# Fitting a nanobody to a Nudix enzyme, one step at a time

The target is ADP-ribose pyrophosphatase YjhB from Kitasatospora, a member of the Nudix family, enzymes that typically cleave nucleoside diphosphates linked to another group. The sequence used here may be only one domain of it.

Target sequence: MHPNPLMPNPPARRVGGVVIAFNEAGDVLMVDPNYKDGWILPGGSAEKDEAPNEAAARHLLIETGLVLDLWELVAVDYAPVGEYPEGLNFVFNGGILKARQVDRIKTGEHLNGHRFVPMTELHEYAQPYQRQRIGQAWEARRDGKGLPLLIKGEPVG

The site combines a helix and the loops around it. The helix offers Asn53, Glu54, Ala57, Arg58, Leu61 and Ile62, a mix of acidic, basic and greasy side chains. Glu47 and Glu50 lie in the loop before it, and Val67, Leu68, Asp69 and Trp71 in the loop after it.

The binder is a nanobody, numbered sequentially along the chain shown.

Starting binder: QVQLVESGGGLVQPGGSLRLSCAASGFTSIPTQTNWYRQVPGQGLEWVTSIFSGGSKVYADSVKGRFTVSRDNPKSTVSLQMNSLKPEDTGVYYCMALSGFFGGKSHWGQGTQVTVSS

This is the structural model for those sequences.
């Protein structure tokens, strides 16, 4: 480590990994945590020394029982401090789940349920920043616009 | 060629212990996630435990406190230590890993039989 004498204690940031996965109808998998208002993508915070894709995979497994290969990053969403500490959320593509995978989903203990939500109905389930995160990531990928950087779901530029 | 080979199964009395191994070869990097499943007679595949490349571990409720998964990265081996075995643990145990790069595939071993019986 080569400490910078002008910034000896750089600010820390929380890192998280979340997953966008679809059923065959194109509806997005969401979970309803008992500790938050509204439905969110499966995922959560990384532990010390844990990469964001590993955090996404671990939380996905705990929350839904799904084992998916999370190799494709589709957005990074910076969240200024609010109800949660300041951080970066890495959004991974979980792909299209086959019916057999969907049938095997088991909702984790800290969740009230899971649901596949049509993209046109996200506003009925998700807080605005979750809806924007999902929409912006999916649209950018669909349209070949590169990897979006978001600020609480809002694209930069 | 990606290959997973399980070993260490056998016959053991209730309350006994077994250690299963899953030897991996042909992967270009350590898989992000390696999983143990079991096929119990008359039931489908049941997820048992996962270990992540960073060392995190997750267990099914039915095995927590009795099973411990571990990884030896230099040997490309994942092990499953099974203690306090019950007749309900009888089955064929499989390891599975994701291949990782671009649209990855699951890779499964051939399985190893564990029988817990008096």
């Amino acid at each position: 480590m080569h400490p910078n004498p002008l910034m000896p204690n750089p600010p820390a940031r929380r890192v998280g990994g979340v997953v966008i996965a679809f059923n065959e109808a194109g509806d997005v998998l969401m979970v309803d945590p008992n500790y938050k208002d509204g439905w969110i993508l499966p995922g959560g915070s990384a532990e010390k020394d844990e990469a964001p894709n590993e955090a996404a995979a671990r939380h996905l497994l705990i929350e839904t029982g799904l084992v998916l290969d999370l190799w494709e990053l589709v957005a990074v969403d910076y969240a200024p401090v609010g109800e949660y500490p300041e951080g970066l959320n890495f959004v991974f593509n979980g792909g299209i789940l086959k019916a057999r995978q969907v049938d095997r989903i088991k909702t984790g203990e800290h969740l009230n349920g899971h649901r596949f939500v049509p993209m046109t109905e996200l506003h009925e389930y998700a807080q605005p920043y979750q809806r924007q995160r999902i929409g912006q990531a999916w649209e950018a990928r669909r349209d070949g616009k590169g990897l979006p950087l978001l600020i609480k779901g809002e694209p930069v530029g | 060629q990606v290959q997973l080979v399980e070993s260490g199964g056998g016959l053991v009395q209730p309350g006994g212990s077994l250690r299963l191994s899953c030897a991996a070869s042909g992967f270009t990097s350590i898989p992000t996630q390696t999983n143990w499943y079991r096929q119990v007679p008359g039931q489908g595949l049941e997820w048992v435990t996962s270990i992540f490349s960073g060392g995190s571990k997750v267990y099914a409720d039915s095995v927590k406190g009795r099973f411990t998964v571990s990884r030896d990265n230099p040997k490309s081996t994942v092990s499953l230590q099974m203690n306090s075995l019950k007749p309900e643990d009888t089955g064929v145990y499989y390891c599975m890993a994701l291949s990782g790069f671009f649209g990855g595939k699951s890779h499964w071993g051939q399985g190893t039989q564990v029988t817990v019986s008096s």

At the start, its CDR2 lay against the helix, with Phe52 and Val58 packed there and Gly54 hydrogen-bonded to Glu54 through its backbone. Its CDR3 met the second loop: Leu98 packed on Asp69, Phe102 on Trp71. Nobody measured binding here; the structures and the outcomes alike were computed by a predictive model.

Each step was compared with the reference, the best design so far.

## 1. S53Y/S56K

Both mutations fell in CDR2. Ser53 made only marginal contact with the target's Glu54, and Ser56 grazed Glu50 and Arg58.

In the prediction, S53Y/S56K was stabilizing for binding, by a plain margin, and it became the new reference. Tyr53 packed against Glu54 and hydrogen-bonded to it through its backbone. Lys56 packed on Glu47 and Arg58 and formed a salt bridge with Glu47. A positive charge facing an acidic patch probably helped, though the two mutations were not separated.

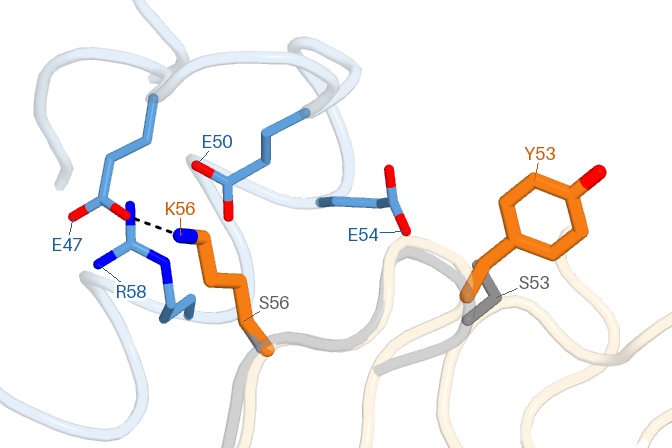
Close-up of S53Y/S56K, old side chains gray and new ones orange, with the target's Glu47, Glu50, Glu54 and Arg58 in blue. In every panel, a dashed line is a polar contact in that particular model; a bond that most other predictions lack is treated as absent in the text.

## 2. V58F/S99Q

Val58, at the end of CDR2, packed on the target's Leu61 and Ile62. Ser99, in CDR3, only brushed Asp69.

According to the prediction, the V58F/S99Q variant bound the target far worse than the reference, which stayed in place. The model found no reliable placement for the variant, so its contacts cannot be read. Phe is much larger than Val and may have been too big for this spot, but S99Q could equally be to blame.

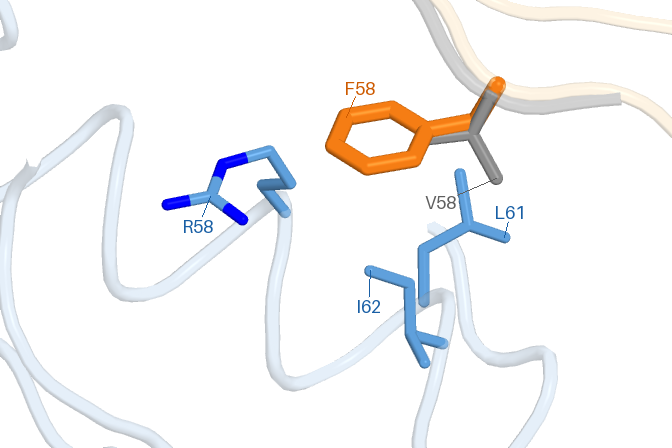
Close-up of V58F, laid onto the earlier design's pose, with the target's Arg58, Leu61 and Ile62.

## 3. G100Y/F101M

These neighbors sit in CDR3. Gly100 gave a backbone hydrogen bond to the target's Asp69, while Phe101 made slight contact with Trp71.

Relative to the reference, G100Y/F101M made the predicted interaction much weaker, and it was dropped. Neither new residue held a steady contact. Val58 lost its packing on Ile62, and Lys105 its backbone hydrogen bond to Asp69. A likely reason is bulk: Tyr is far larger than Gly, where the loop had run close to the target.

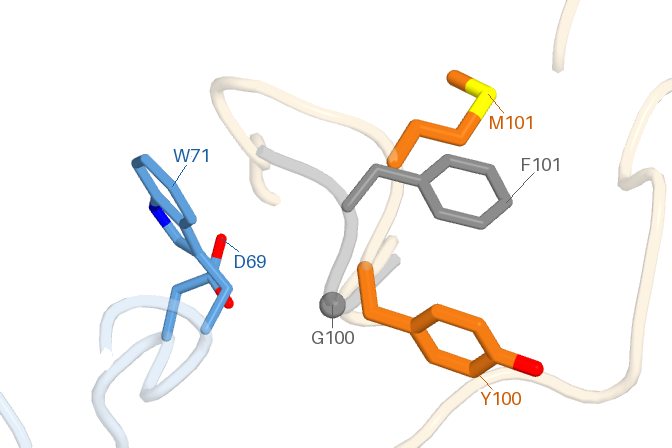
Close-up of G100Y/F101M, with the target's Asp69 and Trp71.

## 4. F52W/S99Y

Phe52, in CDR2, packed on the target's Ala57 and Arg58. Ser99 again had only a marginal contact with Asp69.

The computed verdict on F52W/S99Y was strongly destabilizing for binding, so the reference was kept. With no dependable pose for the variant, the contacts offer no explanation. Both mutations added bulk, which may have been hard to fit, and the step cannot say which mattered more.

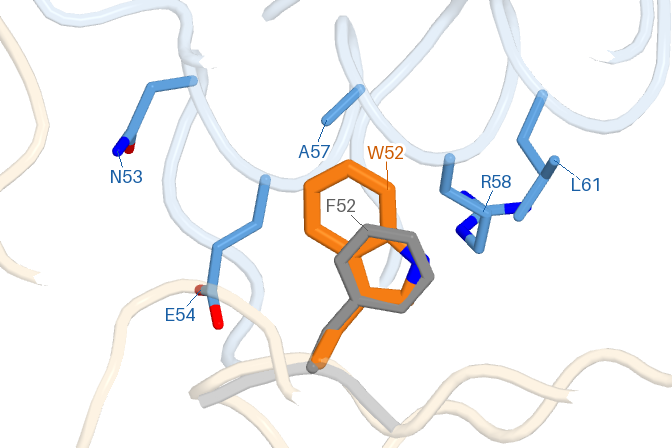
Close-up of F52W, laid onto the earlier design's pose, with the target's Asn53, Glu54, Ala57, Arg58 and Leu61.

## 5. F101A

This single mutation returned to CDR3, where Phe101 did little more than touch the edge of the target's Trp71.

According to the prediction, the F101A variant bound the target better than the reference and replaced it. Ala101 had the same slight contact with Trp71 as Phe101 before it, so the contacts do not explain the gain. They do suggest that the large aromatic ring had been contributing little.

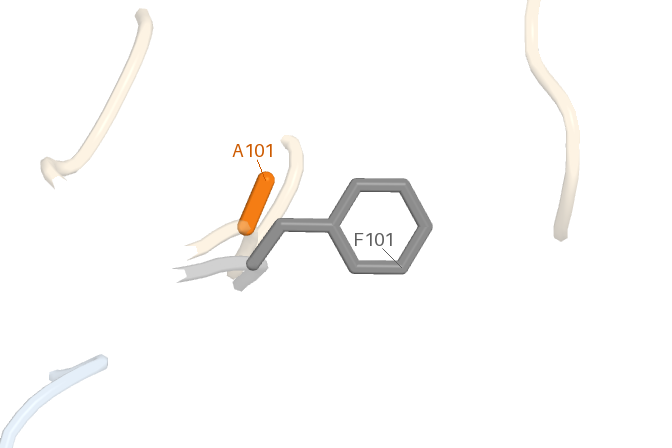
Close-up of F101A; no target residue lies close enough to be drawn.

## 6. G54H/G100Q

Two glycines were replaced, one in each main loop. Gly54 hydrogen-bonded through its backbone to the target's Glu54, and Gly100 did the same with Asp69.

Relative to the reference, G54H/G100Q made the predicted interaction far weaker, and it was not carried forward. His54 kept the backbone bond and added packing and a side-chain hydrogen bond to Glu54. Gln100, however, held no steady contact, and Lys105 lost its bond to Asp69. The gains in CDR2 evidently did not make up for the losses in CDR3, where the larger side chain was perhaps poorly accommodated.

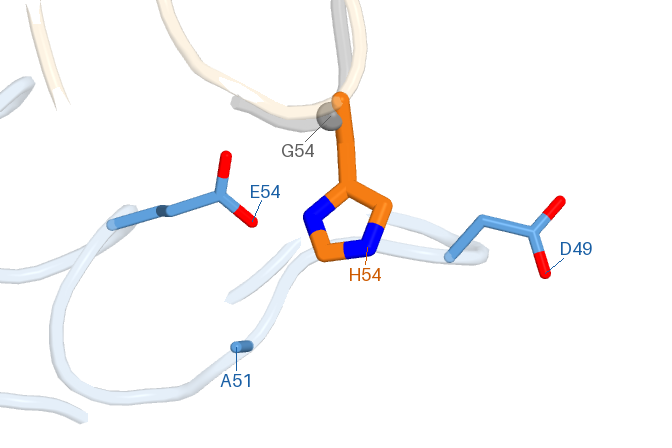
Close-up of G54H, with the target's Asp49, Ala51 and Glu54.

## 7. G103S

Gly103, late in CDR3, lightly touched the target's Trp71.

In the prediction, G103S was destabilizing for binding, and the reference stood. Ser103 no longer made steady contact, and Lys105 lost its backbone hydrogen bond to Asp69. Ser is small, but it is larger and more polar than Gly, which may be enough to disturb a close fit beside Trp71.

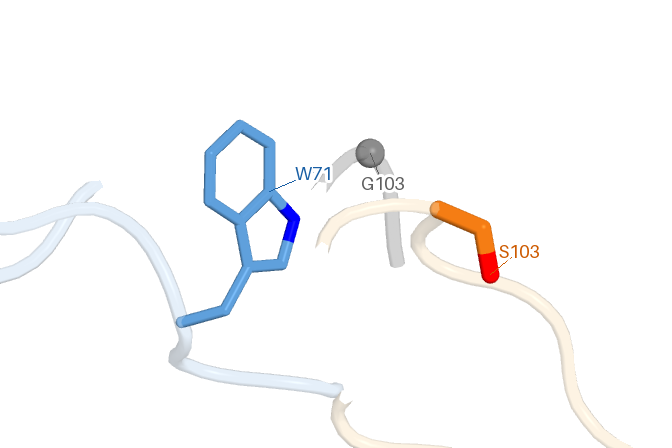
Close-up of G103S, with the target's Trp71.

## 8. Y53L/G54L

Both mutations were in CDR2, facing the target's Glu54. Tyr53 now touched it only lightly, and Gly54 held its backbone hydrogen bond.

According to the prediction, the Y53L/G54L variant bound the target much less well than the reference, which remained. Both leucines formed backbone hydrogen bonds to Glu54, and Leu54 also packed on Glu50 and Glu54. More contact did not mean a better prediction, perhaps because greasy side chains gain little beside acidic ones.

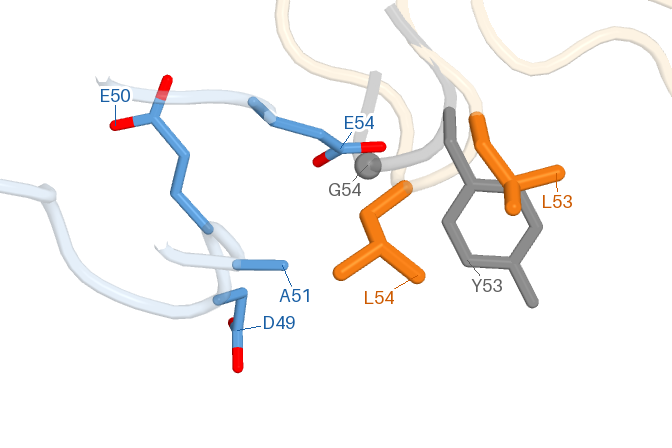
Close-up of Y53L/G54L, with the target's Asp49, Glu50, Ala51 and Glu54.

## 9. G54V/G55R

Gly54 was mutated again, together with its neighbor Gly55, which had no steady contact with the target.

Relative to the reference, G54V/G55R made the predicted interaction much weaker, so the design did not change. Val54 kept the backbone bond to Glu54 and packed on Glu50 and Glu54, while Arg55 found no steady partner. As with Leu54, a nonpolar side chain ended up against acidic ones, a poor match that may have contributed. The effect of G55R is unknown.

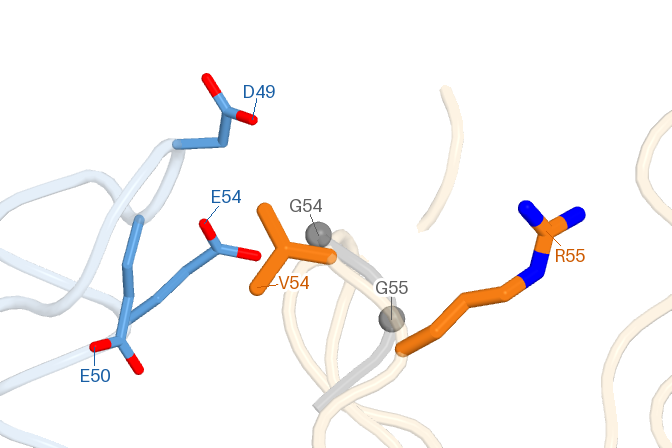
Close-up of G54V/G55R, with the target's Asp49, Glu50 and Glu54.

## 10. L98I

Leu98, in CDR3, packed on the target's Val67 and Asp69.

The computed verdict on L98I was strongly destabilizing for binding, and the reference was retained. Ile98 packed on the same two residues, but other contacts went: Val58 on Ile62, and the backbone hydrogen bonds from Gly100 and Lys105 to Asp69. Leu and Ile match in size and polarity, so simple chemistry does not explain so large a drop.

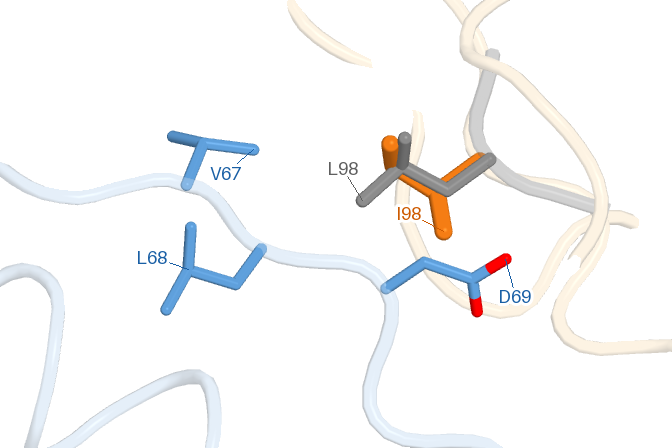
Close-up of L98I, with the target's Val67, Leu68 and Asp69.

## 11. G54Y/F102Y

Gly54 still gave its backbone bond to the target's Glu54, and Phe102, in CDR3, packed on Trp71.

According to the prediction, the G54Y/F102Y variant bound the target far worse than the reference, which was kept. No trustworthy pose emerged, so the contacts cannot say why. Tyr102 differs from Phe only by a hydroxyl group, whereas Tyr54 adds a whole side chain; that makes bulk at 54 a plausible cause, but not an isolated one.

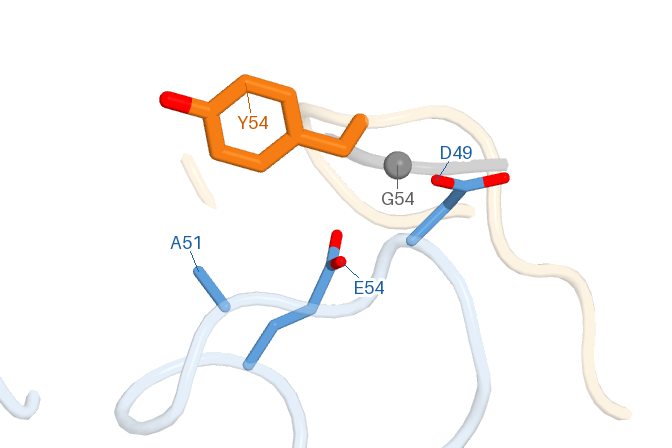
Close-up of G54Y, with the target's Asp49, Ala51 and Glu54.

## 12. L98F/F102P

Both mutations were in CDR3. Leu98 packed on the target's Val67 and Asp69, and Phe102 on Trp71.

Relative to the reference, L98F/F102P made the predicted interaction plainly stronger, and it became the new reference. Phe98 packed on Leu68 as well as Val67 and Asp69, while Pro102 stayed against Trp71. Thr32, in CDR1, gained packing on Glu54 and a hydrogen bond to Asn53, though Gly100 lost its bond to Asp69. The larger aromatic side chain at 98 probably covered more of the greasy loop, but F102P may share the credit.

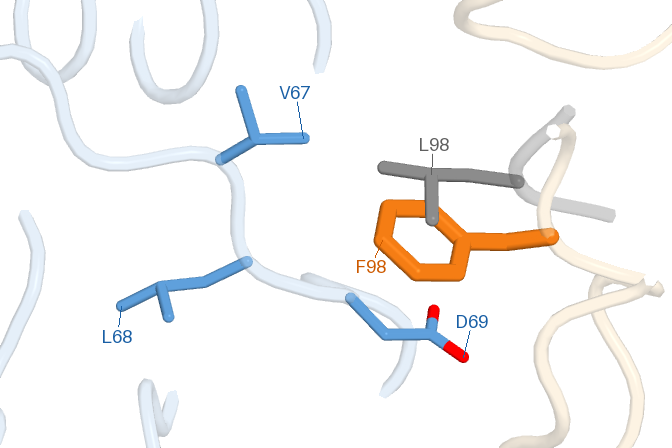
Close-up of L98F, with the target's Val67, Leu68 and Asp69.

## 13. Y53R/F98R

Tyr53 hydrogen-bonded through its backbone to the target's Glu54, and Phe98 packed on Val67, Leu68 and Asp69.

In the prediction, Y53R/F98R was strongly destabilizing for binding, and the reference held. Arg53 barely met Glu54. Arg98 kept Leu68 and Asp69 but lost Val67, and bonds from Thr32 to Asn53 and from Lys105 to Asp69 disappeared. A charged side chain probably suits the greasy part of this loop poorly, even with Asp69 nearby.

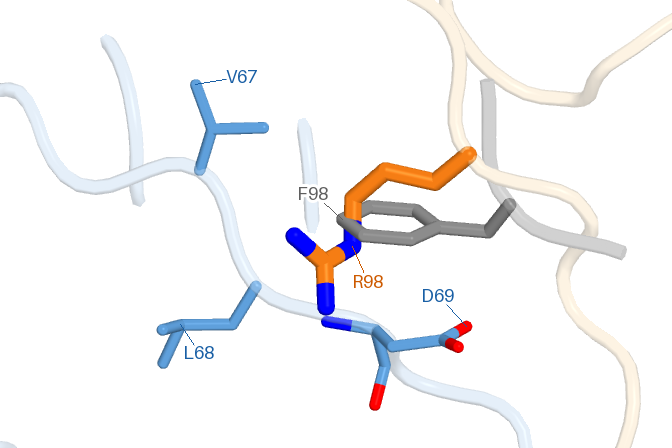
Close-up of F98R, with the target's Val67, Leu68 and Asp69.

## 14. F98L/G104T

Phe98 was changed back to the starting Leu, alongside Gly104, which lightly touched the target's Asp69 and Trp71.

According to the prediction, the F98L/G104T variant bound the target worse than the reference and was set aside. Leu98 packed only on Asp69, and Thr104 grazed Asp69 alone. Tyr53 gained packing on Glu54 and Gly100 regained its bond to Asp69, but Thr32 lost both its contacts and Lys105 its bond. The smaller side chain at 98 covering less of the loop is a likely factor, with G104T unresolved.

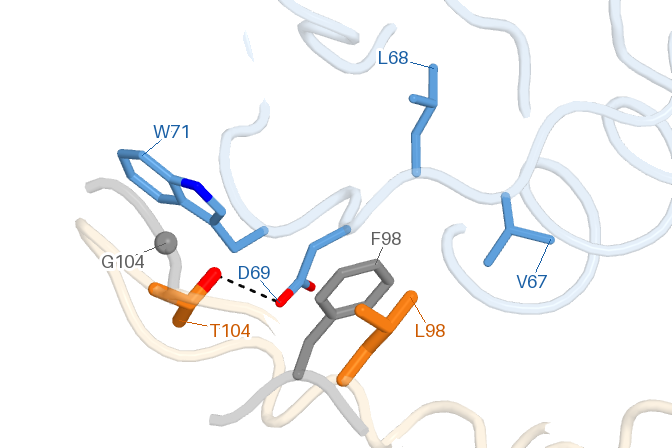
Close-up of F98L/G104T, with the target's Val67, Leu68, Asp69 and Trp71.

## 15. F52I/F98N

Phe52 packed on the target's Ala57, Arg58 and Leu61, and Phe98 on Val67, Leu68 and Asp69.

Relative to the reference, F52I/F98N made the predicted interaction much weaker, and it was rejected. The model gave no confident placement, so no new contacts can be described. Both mutations removed an aromatic ring, and Asn is also polar where the loop is partly greasy; either could have contributed.

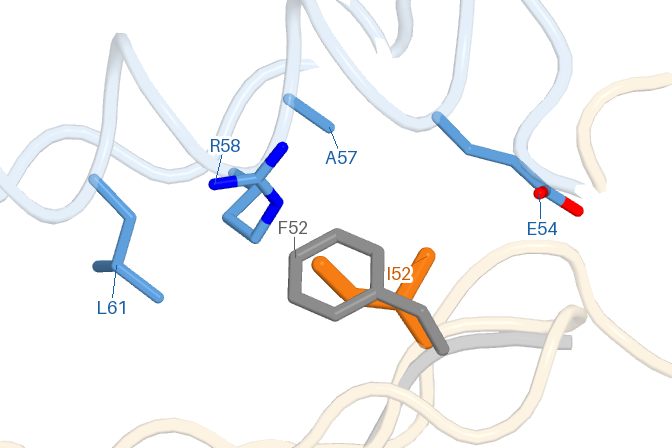
Close-up of F52I, with the target's Glu54, Ala57, Arg58 and Leu61.

## The final design

The best design was the one from step 12, carrying S53Y, S56K, L98F, F101A and F102P. Its predicted binding was far better than the starting binder's, with a confidently modelled interface.

Final binder: QVQLVESGGGLVQPGGSLRLSCAASGFTSIPTQTNWYRQVPGQGLEWVTSIFYGGKKVYADSVKGRFTVSRDNPKSTVSLQMNSLKPEDTGVYYCMAFSGAPGGKSHWGQGTQVTVSS

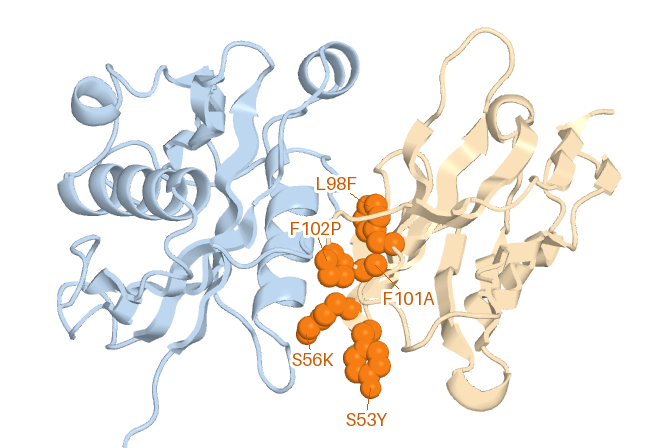
The whole final complex, target pale blue and binder pale orange, with the side chains that differ from the start as orange spheres.

## What this target wants from a binder

Against the helix, the predictions favor greasy side chains of the right size: Phe52 over Ala57, Arg58 and Leu61, and Val58 over Leu61 and Ile62. Replacements at both positions fared badly, though always with a second mutation. Trp47 also packed on Leu61 but was never varied. Lys56 suits acidic Glu47, and Tyr53 was favored over Leu or Arg, again only in paired tests.

Gly54 is best left alone: His, Leu, Val and Tyr all came with much weaker predictions, even when they added contacts.

Against the second loop, position 98 appears to want a large aromatic side chain. Ile did poorly by itself, and Arg, Leu and Asn did poorly in pairs. Pro102 served well against Trp71, and Ala101 was better than Phe on its own. The predictions also favor keeping Gly103, and probably Gly100, free of a side chain. Lys105 contributes a backbone bond to Asp69 that was missing in several weaker variants.

What to avoid, then, is bulk at the glycines, charge or polarity at 98, and the assumption that more contacts mean a stronger predicted interaction.